The target is an archaeal DNA topoisomerase I, possibly a single domain of it.

Target sequence: MSCKICGRRAKSEFCRRHEEAYKSILEVYREWQEAMSISWREYLEEIAKNPYSGRWVKDVASYLLSKSAAEEKR

Starting nanobody, numbered sequentially along the chain: EVQLVESGGGLVQPGGSLTLSCAASGSISSIYFEAWYRQAPGKKRELVAGIKSNGNTNYADSVKGRFTISRDNAKNSVYLQMNSLRAEDTAVYYCAVVSERNLLHVHWGQGTLVTVSS

Here is the predicted structure of the unmutated complex.
């Protein structure tokens, strides 16, 4: 399979580095949602816009946001 | 790099009050949110209260009207005022902080014990 973000070899939807970033985003979202009542979209937006976020987490957040935007237009 | 120092725990009678504090060390002027969690023996850790950088707060239903979270930016500290304490509030209380410098890392304090007992 090919990574949906970068096209590299993947065992799943994402390559190893993007998969690790995706799992990290999922794991920490619970604390954000509990403490802040923040939506999944708002959380991804905060990650994507933050200059301190690493490349792989920014890639995943931006991909998920762009995927949602494309689906809304259809 | 962020060190969280919790204080204010102790033994208190039902109906009593207690103030917990959490002081963060270092340069954390870019805090995104702060929260208090608690864990009673044999139970899962649960949110008690959270406060965003914009000042908005969120409370667990079990503590609404009794607990108040607040922040003192000058002291870089967060507080939990606990009133009308009940036996079921007995737990280890943890401070949690997320900095804008790493949104995917939750900093946890060591915990402070609150015991509500006659």
């Amino acid at each position: 399979m090919s990574c949906k973000i970068c096209g590299r070899r993947a065992k799943s939807e994402f390559c190893r580095r993007h998969e690790e970033a995706y799992k990290s985003i999922l794991e920490v979202y619970r604390e954000w949602q509990e403490a802040m009542s923040i939506s999944w979209r708002e959380y991804l937006e905060e990650i994507a816009k933050n200059p301190y976020s690493g490349r792989w987490v920014k890639d995943v957040a931006s991909y998920l946001l762009s995927k949602s935007a494309a689906e809304e237009k259809r | 790099e962020v060190q969280l120092v919790e204080s204010g725990g102790g033994l208190v009678q039902p109906g009593g009050s207690l103030t917990l504090s959490c002081a963060a060390s270092g340069s954390i002027s870019s805090i995104y949110f702060e929260a208090w969690y608690r864990q009673a023996p044999g139970k899962k850790r649960e949110l008690v209260a959270g406060i965003k950088s914009n000042g908005n707060t969120n409370y667990a239903d079990s503590v609404k009207g009794r607990f108040t979270i607040s922040r003192d930016n000058a002291k870089n500290s967060v507080y939990l005022q606990m009133n009308s304490l009940r036996a079921e509030d007995t737990a280890v209380y943890y401070c949690a902080v997320v900095s804008e410098r790493n949104l995917l890392h939750v900093h946890w304090g060591q915990g402070t014990l609150v015991t509500v007992s006659s």

All structures and effects described here are computed predictions, not measurements, and real binding may differ.

The first design carries p.Phe33Tyr in CDR1, where the phenylalanine lies against the target's Trp32, Ala35 and Met36. The substitution is predicted to weaken binding greatly, and the nanobody can no longer be placed reliably. Tyrosine adds only a hydroxyl, so this largely nonpolar patch probably lacks either room or a partner for it. The starting sequence remains the parent, the best design so far.

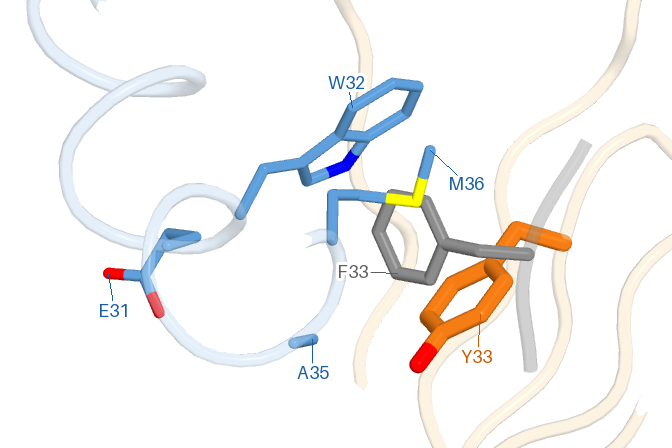
p.Phe33Tyr beside target Trp32, Ala35 and Met36, with the old side chain gray, the new one orange and target residues blue. Only one of the repeated predictions is pictured each time, with dashes for its possible hydrogen bonds; only those that persist from model to model count as bonds in the text.

In p.Tyr32Ala/p.Glu100Asp, two loops change. The parent's Tyr32, in CDR1, contacts target Trp32, Met36 and Glu46 and hydrogen-bonds to that glutamate, while the backbone of Glu100, in CDR3, bonds to target Asn50. The design ranks worse. The nanobody shifts, leaving Ala32 grazing target Asn50 and Asp100 grazing target Tyr52, and framework Arg45 loses its salt bridge to target Glu31. This displacement may explain the loss, but either substitution could cause it.

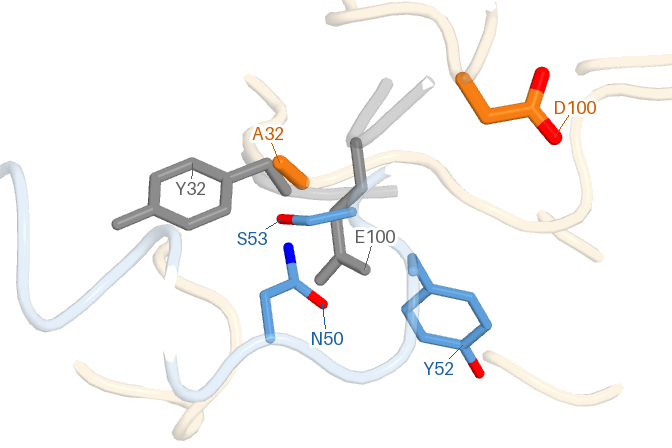
p.Tyr32Ala/p.Glu100Asp near target Asn50, Tyr52 and Ser53, with the parent overlaid on the new pose.

The pair p.Phe33Ile/p.Asn58Asp replaces the ring that meets target Trp32, Ala35 and Met36, along with a CDR2 amide bonded to the backbone of target Glu34. It is expected to hurt. Ile33 no longer reaches target Ala35, and Asp58 bonds to target Ser37 instead. In the framework, Tyr37 gains contacts but Arg45 loses its salt bridge. Isoleucine may cover the patch less fully than phenylalanine, although the added negative charge could also matter.

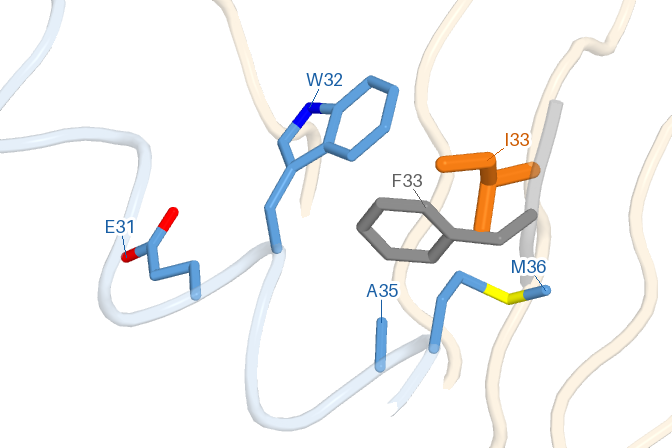
p.Phe33Ile with target Glu31, Trp32, Ala35 and Met36.

Two CDR3 leucines change in p.Leu103Arg/p.Leu104Glu. Leu103 rests against target Trp32, Glu46, Ile47 and Asn50, with its backbone bonded to the tryptophan, and Leu104 sits among target Ile25, Val28, Tyr43, Ile47 and Val57. The result is a large predicted loss, with no dependable binding arrangement. The likely cost is stripping water from charged groups to place them on a mostly hydrophobic surface.

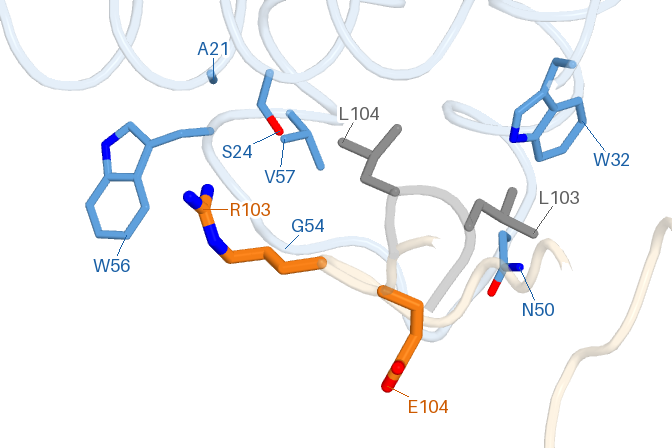
p.Leu103Arg/p.Leu104Glu overlaid on the parent's pose, near target Ser24, Trp32, Asn50 and Val57.

With p.Tyr32Asn/p.Arg101Ile, the binder exchanges the tyrosine touching target Trp32, Met36 and Glu46 and a CDR3 arginine lying on target Tyr52. This is predicted to diminish binding. Asn32 bonds to target Asn50, and Ile101 forms a backbone-to-backbone bond with target Gly54. However, the nanobody moves, and its Glu100 and Leu103 lose their backbone hydrogen bonds. The new bonds apparently fail to compensate for the disturbed seating of CDR3.

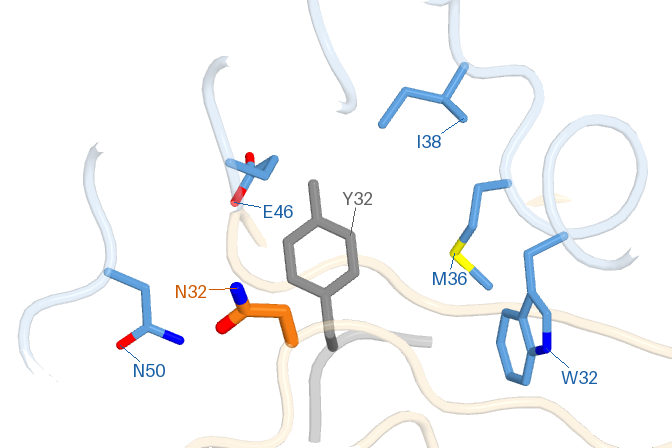
p.Tyr32Asn among target Trp32, Met36, Glu46 and Asn50.

The single substitution p.Arg101Tyr again replaces the arginine against target Tyr52. Predicted binding is essentially unchanged, and the parent is kept. Tyr101 lies on the same target ring, while framework Tyr37 gains a bond to the backbone of target Glu31. The contact at position 101 thus seems to need no positive charge, since an aromatic ring serves about as well.

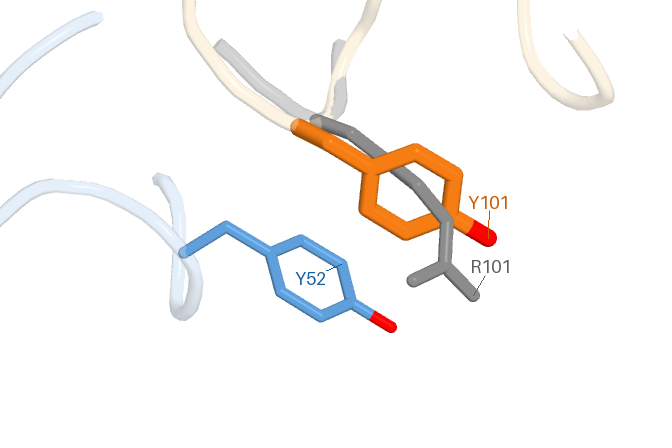
p.Arg101Tyr next to target Tyr52.

In p.Tyr32Ala/p.Lys52Arg, the tyrosine contacting target Trp32, Met36 and Glu46 changes together with a CDR2 lysine that rests on target Met36 and bonds to its backbone. The combination is predicted to strengthen binding and becomes the parent. Ala32 still touches target Trp32, while Arg52 stays on Met36 and forms a salt bridge with target Glu46. Removing the ring may let arginine reach that glutamate, but this comparison cannot divide the credit.

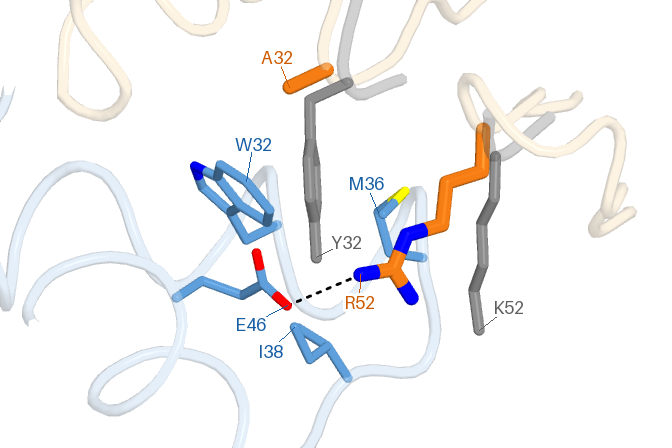
p.Tyr32Ala/p.Lys52Arg with target Trp32, Met36, Ile38 and Glu46.

Next, p.Arg52Lys/p.Val106Ile reverts the arginine engaging target Met36 and Glu46 and enlarges a CDR3 valine that touches target Glu31. The design ranks better and is carried forward, with Ala32 retained. Lys52 trades the salt bridge for its earlier bond to the Met36 backbone, and Ile106 reaches target Val28 as well as Glu31, although binder Tyr37 loses a bond to target Glu34. The wider hydrophobic contact, the restored bond or both may account for the gain.

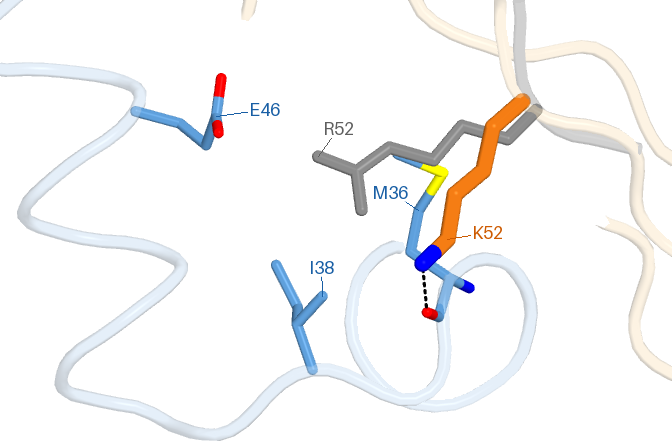
p.Arg52Lys beside target Met36, Ile38 and Glu46.

The substitutions p.Val98Ala/p.Arg101Asn shorten two CDR3 side chains, a valine against target Trp32 and an arginine that, in this parent, both lies on and hydrogen-bonds to target Tyr52. They are expected to hurt considerably. Ala98 still meets the tryptophan, but Asn101 scarcely reaches the tyrosine. Binder Leu103 also loses its packing against Trp32, and Lys52 its bond to the target backbone. Smaller side chains plausibly leave the loop less well supported.

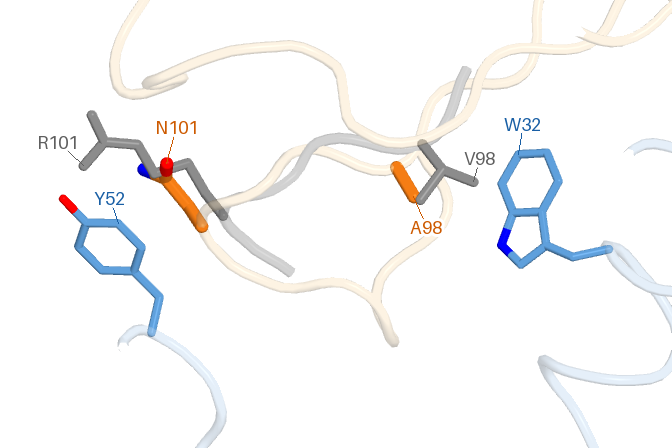
p.Val98Ala/p.Arg101Asn with target Trp32 and Tyr52.

The design p.Asn58Arg/p.Leu103Gly alters an asparagine bonded to target Ser37 and the Glu34 backbone, and the leucine set against target Trp32, Glu46, Ile47 and Asn50. It ranks far worse. In a shifted complex, Arg58 lies on target Met36, and Gly103 only brushes target Ser24 and Val57. Glycine removes a hydrophobic side chain and adds flexibility, which could unseat CDR3, though the bulky arginine may contribute.

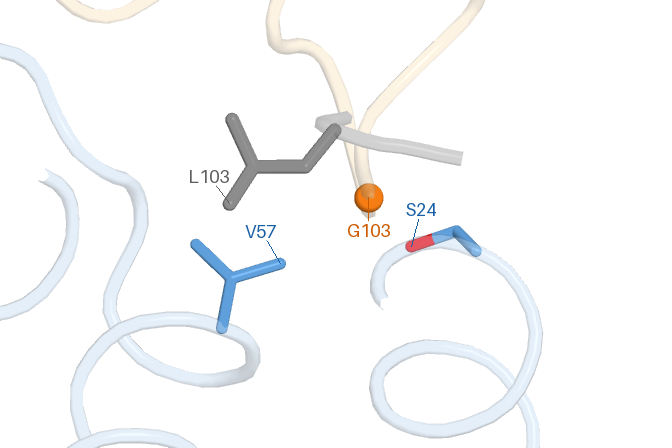
p.Leu103Gly near target Ser24 and Val57, with the parent overlaid on the new pose.

In p.Lys52Arg/p.Leu103Pro, the same leucine changes alongside the lysine bonded to the backbone of target Met36. A large loss is predicted. Pro103 is still modelled with a backbone bond to target Trp32, but its side chain meets only target Ile47, and Arg52 touches Met36 without a hydrogen bond. Proline's compact ring probably fills the site poorly, although its effect is not separated from the arginine's.

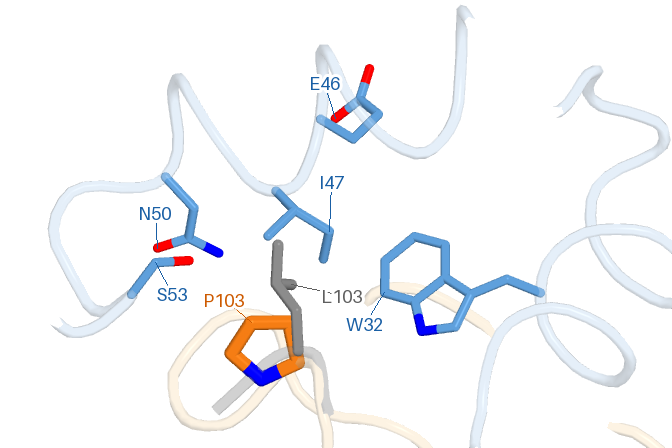
p.Leu103Pro among target Trp32, Glu46, Ile47 and Asn50.

On its own, p.Leu103Phe puts an aromatic ring where leucine meets target Trp32, Glu46, Ile47 and Asn50. It is predicted to diminish binding sharply, and no trustworthy placement of the nanobody emerges. Because both residues are hydrophobic, the site appears to select for size and shape too, accepting a branched side chain more readily than a larger, flat one.

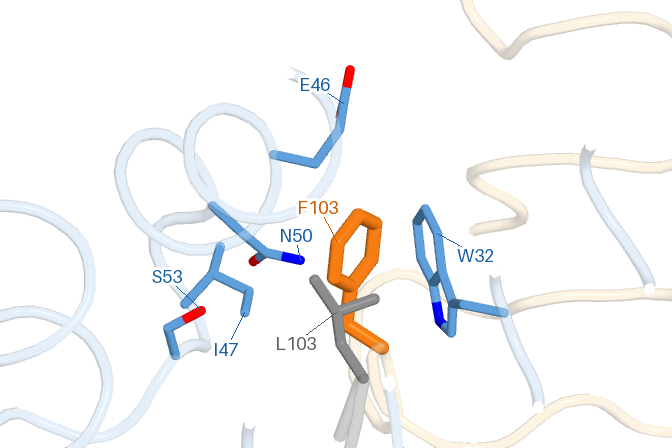
p.Leu103Phe among target Trp32, Glu46, Ile47 and Asn50.

Both substitutions in p.Lys52Arg/p.Asn54Asp fall in CDR2, where the lysine engages target Met36 and the asparagine has no consistent target partner. The pair ranks far below the parent. Arg52 stays against Met36, with neither the backbone bond nor the salt bridge seen earlier, and Asp54 likewise finds no lasting contact. The lost bond may contribute, but the contacts do not explain so large a drop.

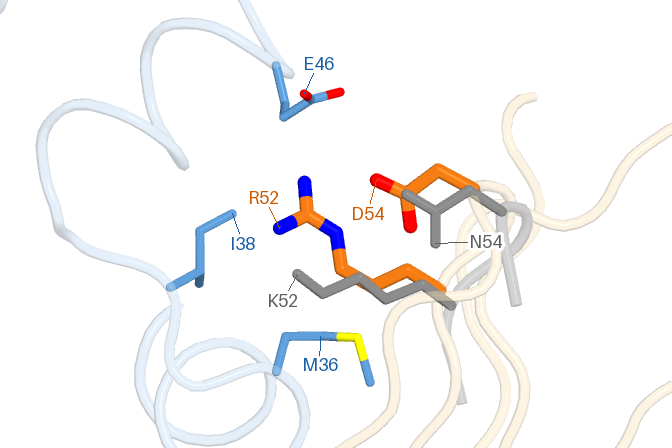
p.Lys52Arg/p.Asn54Asp with target Met36, Ile38 and Glu46.

The substitution p.Gly50Leu adds a side chain to a CDR2 glycine that only just touches target Ala35. It is expected to hurt badly, and the position of the nanobody becomes uncertain. There is probably too little space between the two proteins here to hold a leucine.

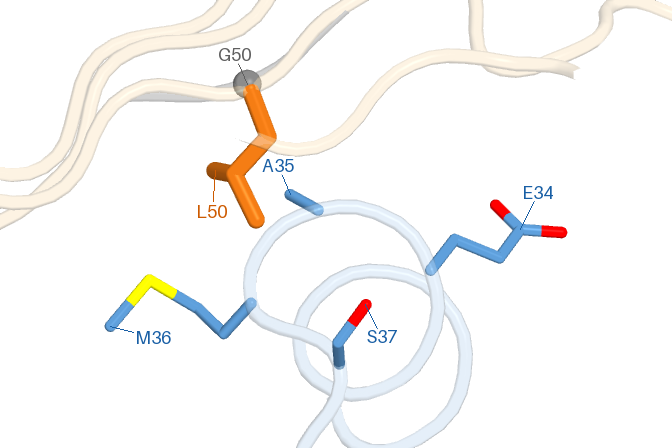
p.Gly50Leu overlaid on the parent's pose, beside target Glu34, Ala35, Met36 and Ser37.

In CDR3, p.Glu100Tyr/p.Leu104Met replaces the glutamate whose backbone bonds to target Asn50 and the leucine now surrounded by target Ser24, Ile25, Val28, Ile47 and Val57. The pair is predicted to weaken binding markedly, and the complex has no well-defined arrangement. The longer, unbranched methionine may fit the hydrophobic pocket less snugly, or the tyrosine may disturb the loop, but the two effects cannot be told apart.

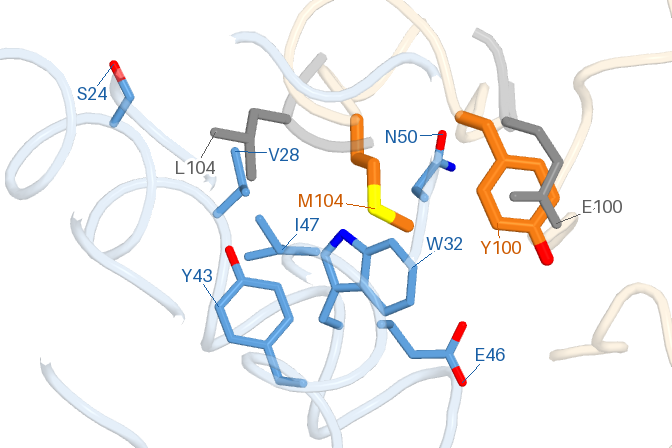
p.Glu100Tyr/p.Leu104Met overlaid on the parent's pose, near target Ser24, Val28, Ile47 and Asn50.

Back at the CDR2 glycine facing target Ala35, p.Gly50Ser introduces a hydroxymethyl group. This is predicted to boost binding, and the design becomes the parent. Ser50 fits against the alanine and hydrogen-bonds to its backbone. Serine seems small enough for a gap that excludes leucine, while also giving a polar backbone group a partner.

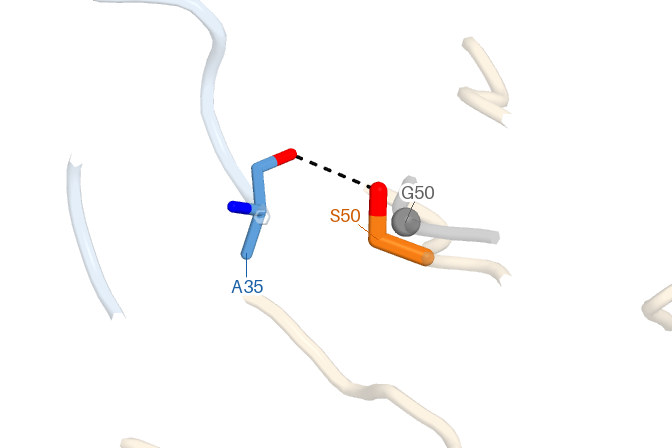
p.Gly50Ser next to target Ala35.

With p.Ala32Tyr, tyrosine returns to CDR1 in place of an alanine that makes only glancing contact with target Trp32 and Met36. The design ranks far worse, so Ala32 is kept. Tyr32 lies against target Trp32 and Glu46 and bonds to the glutamate, but binder Lys52 loses its bond to the Met36 backbone, and the backbone of binder Arg45 its bond to target Arg30. In this parent, the ring seems to gain local contacts at the expense of the fit elsewhere.

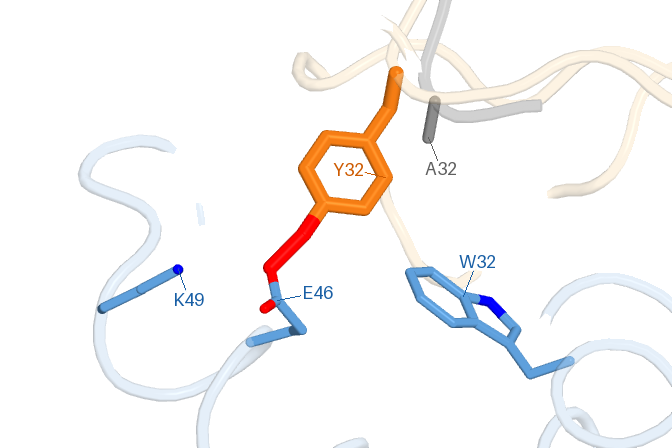
p.Ala32Tyr with target Trp32, Glu46 and Lys49.

The best design overall differs from the start by p.Tyr32Ala/p.Gly50Ser/p.Val106Ile. It ranks far better than the starting nanobody, and its interface is predicted with confidence.

Final sequence: EVQLVESGGGLVQPGGSLTLSCAASGSISSIAFEAWYRQAPGKKRELVASIKSNGNTNYADSVKGRFTISRDNAKNSVYLQMNSLRAEDTAVYYCAVVSERNLLHIHWGQGTLVTVSS

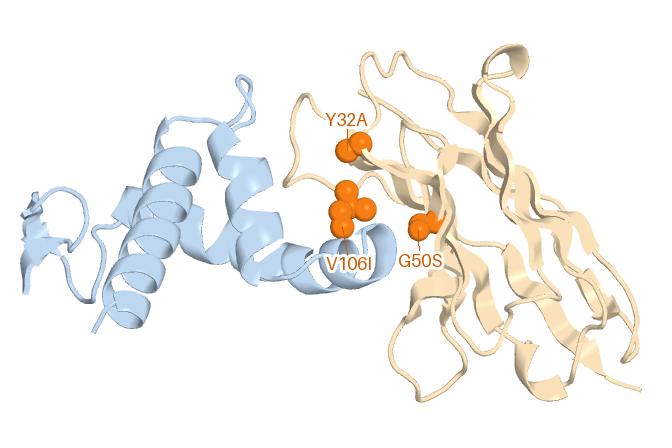
The whole final complex, with the target pale blue, the binder pale orange and the side chains of p.Tyr32Ala/p.Gly50Ser/p.Val106Ile as orange spheres.

Against this target, the predictions favor closely fitted hydrophobic side chains at the center of the interface: Phe33, Val98 and Leu103 around target Trp32, and Leu104 in the neighboring nonpolar pocket. Ile106 extends this surface to target Val28, although its benefit is not separated from that of Lys52. Around this center they favor partners for the target's backbone, namely a small hydroxyl at binder position 50, lysine at 52 and asparagine at 58, with framework Tyr37 and Arg45 engaging target Glu31. Binder position 101 accepts arginine or tyrosine, both long enough to lie on target Tyr52. Position 32 does better with alanine than with tyrosine in the final context, though the same substitution ranks worse when paired with Asp100.

The predictions most clearly disfavor an added hydroxyl at binder position 33, phenylalanine at 103 and a bulky side chain at 50. Paired substitutions also argue against charges at 103 and 104, glycine or proline at 103, and shortening 98 and 101 together. A new contact is best judged by what it does to the rest of the interface, since several designs gain a hydrogen bond and still rank worse.